Biochemist: The target is a putative sterol carrier protein from Flammeovirgaceae: MENVTVEEIMKSYQVRFLKDKAEGKTLCIQFDISGEGGKAFTLQIQNGTLETIEGLEGNADCVMSATAENYIQLETGVLNPVTAMFTGKVKASNMLKVTEFTSLFRGFVSVKNEGLI

The starting design is a 92-residue minibinder: MTFFDRLDKLLEKNGVDKDELIDIFKEAKEKYDDYSEIILSFIQEVFKRTNVPKNDENFMILMLYGMYLADGGKESEEEVDKKFKKMMKLKQ

Where do they meet?

Structural biologist: At a largely hydrophobic patch. Binder helices 3 and 4 surround target V82, with binder S36 hydrogen-bonding to target N80. Helix 4 also reaches target F86, M95 and L96, and helix 5 meets F86 and T87. All the structures and effects we discuss are computed, not measured. Each mutant is compared with the reference, the best design so far.

Biochemist: Briefly: binder Y35Q and binding?

Structural biologist: It is predicted to impair it. Y35, in helix 3, only grazes target N80 and V82, yet with glutamine the binder has no reliable placement. The ring may support the helix itself.

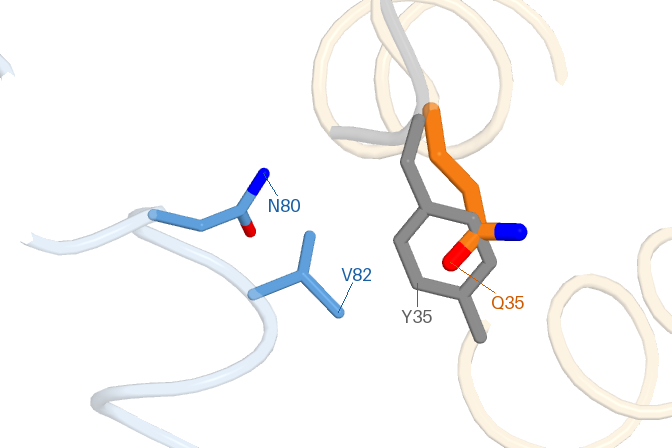
Y35Q overlaid on the reference pose near target N80 and V82, with the old side chain gray, the new orange and target residues blue. Each close-up shows one of several predicted models, with close polar atoms joined by dashes; the text goes by what most predictions agree on, which may be fewer bonds.

Biochemist: Should I prioritize D34N when choosing which binders to make?

Structural biologist: No, predicted binding falls. This loop aspartate just brushes target N80, but its neutral counterpart leaves the docking uncertain.

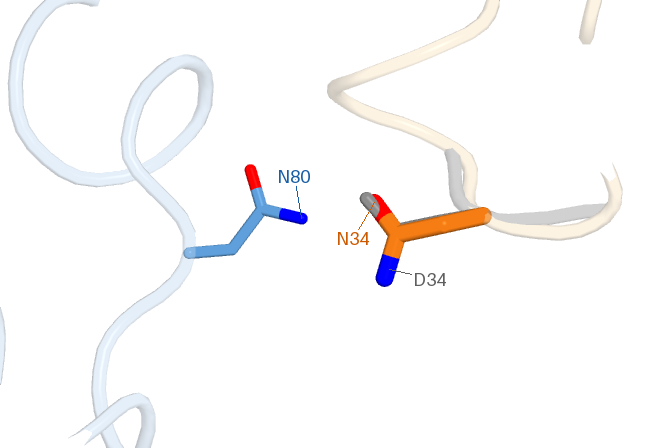
D34N overlaid on the reference pose near target N80.

Biochemist: Describe the change in predicted affinity from M87Y.

Structural biologist: Predicted affinity holds about steady. Tyrosine rests against target F86 from helix 5, as methionine does, and binder L64 joins in. With no clear gain, the starting design remains the reference.

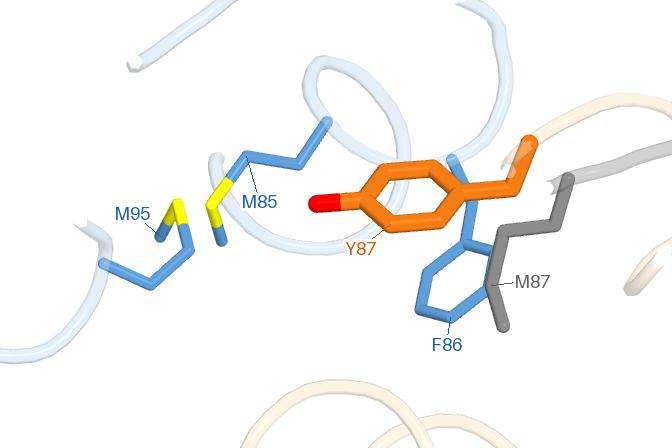
M87Y with target M85, F86 and M95.

Biochemist: How does I39G alter recognition of the target?

Structural biologist: Predicted recognition worsens. I39 presses on target V82, and the glycine mutant finds no convincing pose. Glycine removes that hydrophobic side chain and may also loosen helix 3.

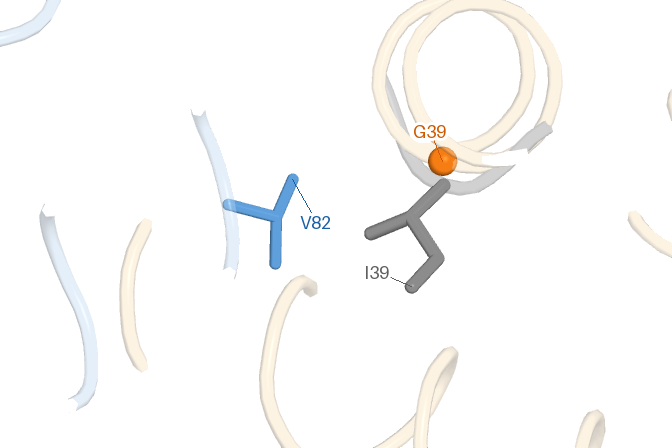
I39G overlaid on the reference pose near target V82.

Biochemist: And D34H, in brief?

Structural biologist: It impairs predicted binding, again leaving the docking unsettled. Both replacements here remove a negative charge, which perhaps matters more than the faint contact with target N80.

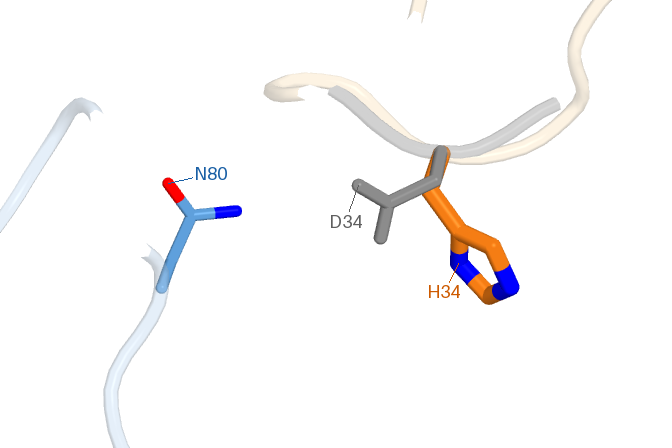
D34H overlaid on the reference pose near target N80.

Biochemist: Is M63F one to prioritize?

Structural biologist: No, binding is expected to fall. M63 reaches from helix 4 to target V82, and with phenylalanine no dependable complex emerges. A rigid ring may not fit where flexible methionine does.

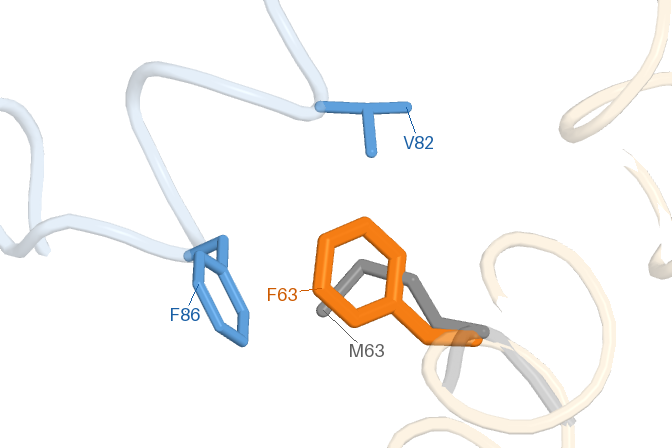
M63F overlaid on the reference pose near target V82 and F86.

Biochemist: What happens to predicted affinity with Y35M and M67V together?

Structural biologist: Predicted affinity falls, and the pose becomes uncertain. M67 spans target V82 and F86, which shorter valine might not manage, but the Y35 ring goes too, so either could be responsible.

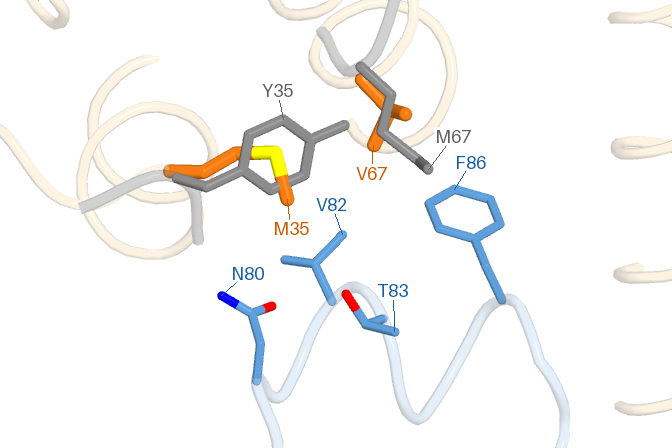
M67V and Y35M with target N80, V82, T83 and F86.

Biochemist: How do K83Y and L90D alter recognition?

Structural biologist: Predicted recognition worsens. In helix 5, K83 leans on target F86 and L90 on target T87, whereas the mutant cannot be placed with confidence. A charge replacing leucine may be costly, though the two effects are inseparable.

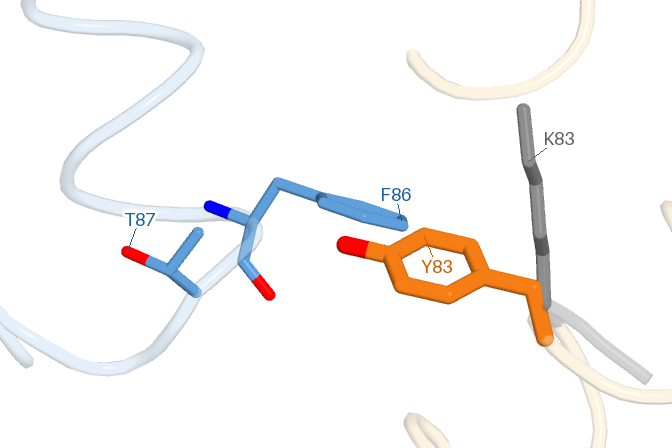
K83Y overlaid on the reference pose near target F86 and T87.

Biochemist: Briefly: Q44D and binding?

Structural biologist: It improves predicted binding and becomes the reference. Neither residue at this helix 3 position touches the target consistently, so the contacts don't explain the gain.

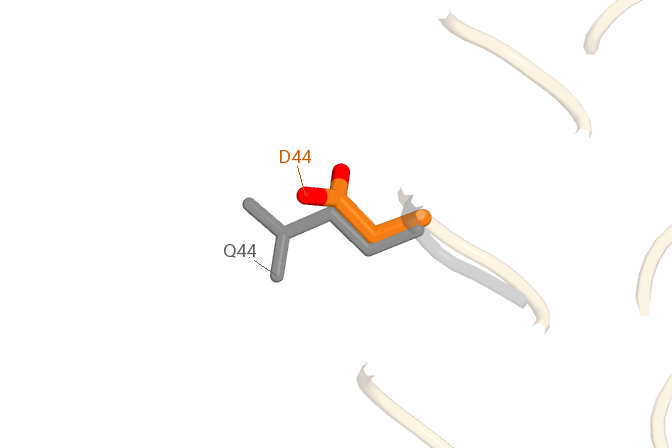
Q44D, with no target residue close enough to draw.

Biochemist: Should I prioritize L90A?

Structural biologist: Yes, predicted binding rises, and we carry it forward. In the Q44D design, leucine only skims target F86, T87, G88 and K91, and alanine does likewise. Less bulk may let helix 5 settle more comfortably.

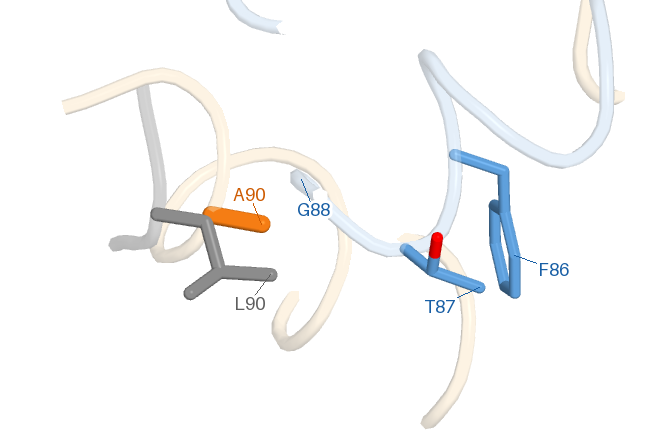
L90A with target F86, T87 and G88.

Biochemist: Describe the effect of L40F with K91W on predicted affinity.

Structural biologist: Predicted affinity rises, so both enter the reference. L40 contacts only target V82, while phenylalanine adds P81 and M85. Binder K91 hardly reaches target S93, while tryptophan lies against target M85, K91, A92 and M95 and hydrogen-bonds to the M85 backbone. Binder Y35 also settles onto V82. Both rings cover more surface, so neither gets sole credit.

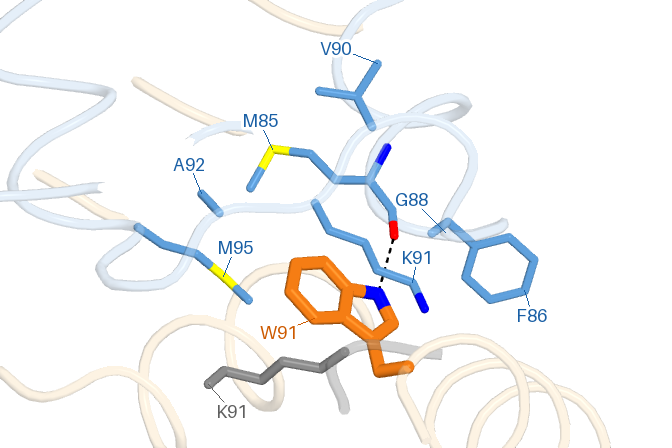
K91W with target M85, F86, G88, V90, K91, A92 and M95.

Biochemist: What does K54Q do to recognition?

Structural biologist: Predicted recognition worsens. This loop lysine lies against target L96, which glutamine scarcely reaches. Lysine's long hydrocarbon stem probably serves as a hydrophobic contact.

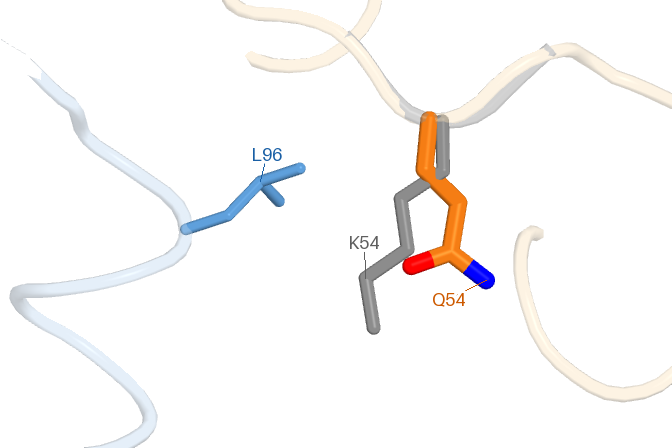
K54Q with target L96.

Biochemist: I39L?

Structural biologist: It greatly impairs predicted binding. Isoleucine sits against target V82, but its isomer yields no trustworthy pose. Shape appears to matter here, beyond hydrophobicity.

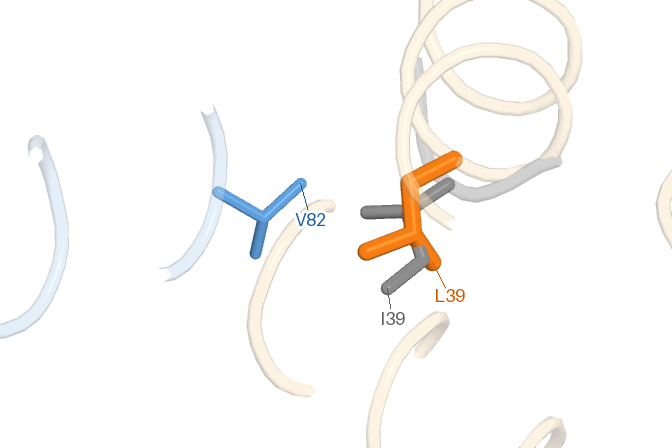
I39L with target V82.

Biochemist: Would you prioritize A90L, which restores the leucine?

Structural biologist: No, predicted binding falls sharply. The binder's backbone hydrogen bond to target K91 persists, and leucine even adds contact with target T87. Its bulk may sit awkwardly beside W91, and an extra contact need not mean a better design.

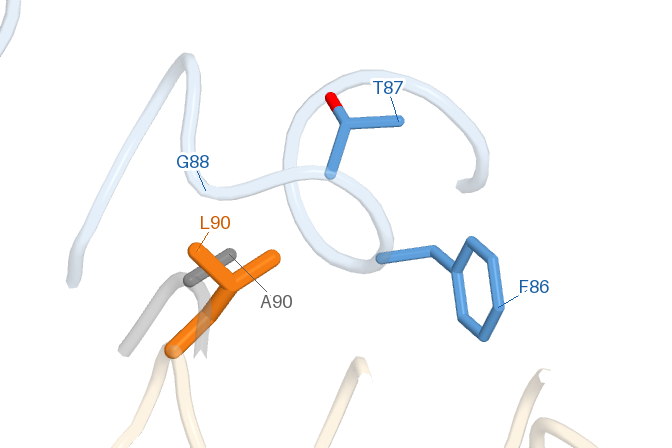
A90L with target F86, T87 and G88.

Biochemist: How does predicted affinity respond to I39V with N55S?

Structural biologist: Predicted affinity falls. Valine still meets target V82, and serine in the loop grazes target L96 just as asparagine does. Valine may fill the space less well, but this pair cannot establish that.

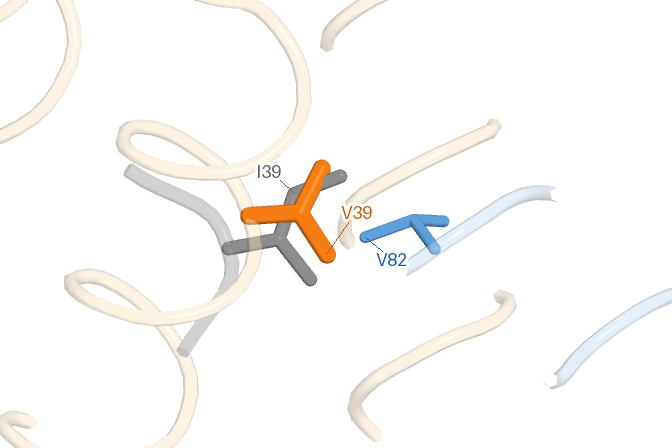
I39V with target V82.

Biochemist: How does A90S alter recognition?

Structural biologist: Predicted recognition worsens markedly. The backbone hydrogen bond to target K91 survives, so the contacts offer no explanation. Serine is more polar and less helix-friendly than alanine. Taken with leucine, this suggests the position suits something both small and nonpolar.

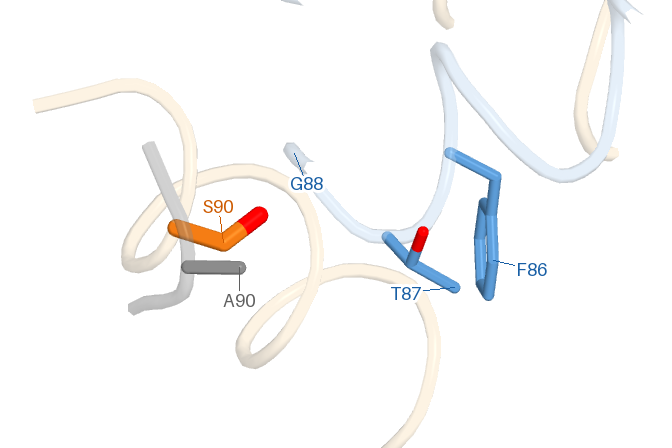
A90S with target F86, T87 and G88.

Biochemist: Briefly: D56N and binding?

Structural biologist: It improves predicted binding and joins the reference. In helix 4, aspartate touches target N94 and M95 and hydrogen-bonds to the M95 backbone. Asparagine gives up the N94 contact but adds bonds to the backbone of target A92 and S93, and binder F47 now meets L96. An amide can donate hydrogen bonds to carbonyls that a carboxylate would repel, which plausibly explains the gain.

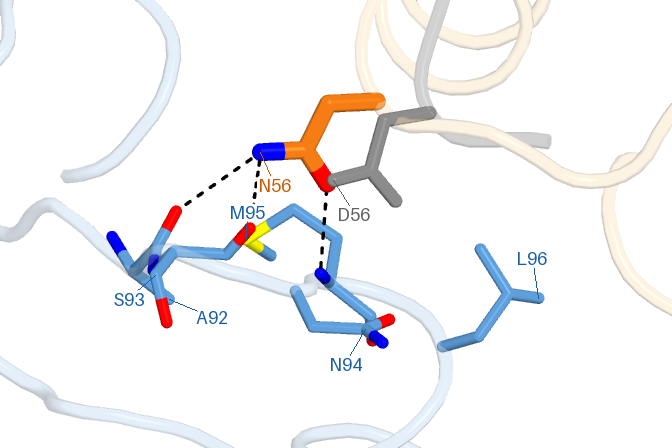
D56N with target A92, S93, N94, M95 and L96.

Biochemist: Should I prioritize M87F with W91Q?

Structural biologist: Yes, predicted binding rises, and both are kept. Phenylalanine extends methionine's contact with target F86 to M85 and M95. Glutamine drops tryptophan's packing on M85 but keeps the hydrogen bond to its backbone, adds others to the backbone of target V90 and A92, and rests on target K91 and M95.

Elsewhere, binder S36 gains contact with target V82, L64 with F86, and N56 with N94. Binder F40 loses M85, and N56 loses its S93 bond and its packing on M95. The ring may take over hydrophobic coverage while the amide satisfies the loop, but neither is tested alone.

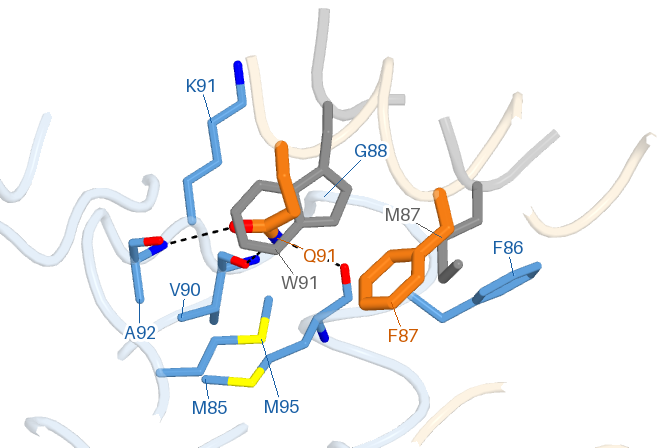
W91Q and M87F with target M85, F86, G88, V90, K91, A92 and M95.

Biochemist: Which design comes out best overall?

Structural biologist: That last mutant, which has a confidently modelled interface and far better predicted binding than the start. It carries L40F, Q44D, D56N, M87F, L90A and K91Q: MTFFDRLDKLLEKNGVDKDELIDIFKEAKEKYDDYSEIIFSFIDEVFKRTNVPKNNENFMILMLYGMYLADGGKESEEEVDKKFKKFMKAQQ

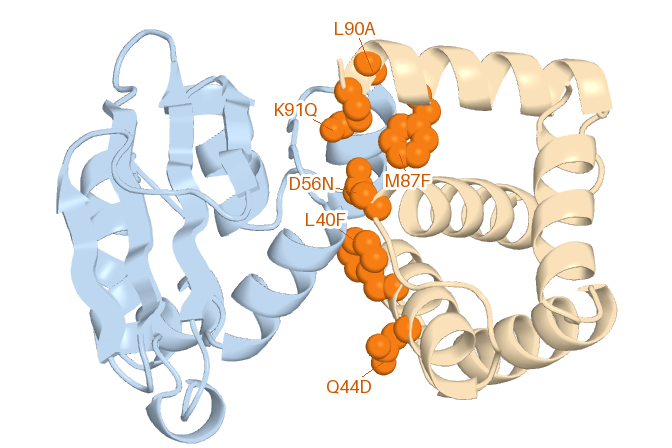
The final complex, with the target pale blue, the binder pale orange and side chains that differ from the start as orange spheres.

Biochemist: So what does this target want from a binder?

Structural biologist: The predictions favor well-fitted hydrophobic side chains over its helical patch. Binder Y35, I39, F40, M63 and M67 enclose target V82, with S36 bonding to N80 alongside. Binder F87, M63, L64, M67 and the stem of K83 cover target F86, while F47, K54, F59 and M60 cover the M95 and L96 end.

For the exposed backbone at target M85, V90, A92 and M95, they favor neutral amides, as in binder N56 and Q91. They also prefer alanine at binder position 90 and aspartate at 34 and 44, although contacts do little to explain those choices.

The replacements to avoid, by these predictions, are glycine or leucine at binder position 39, phenylalanine at 63, glutamine at 35 or 54, asparagine or histidine at 34, and leucine or serine at 90. Even a conservative swap can be costly against this surface.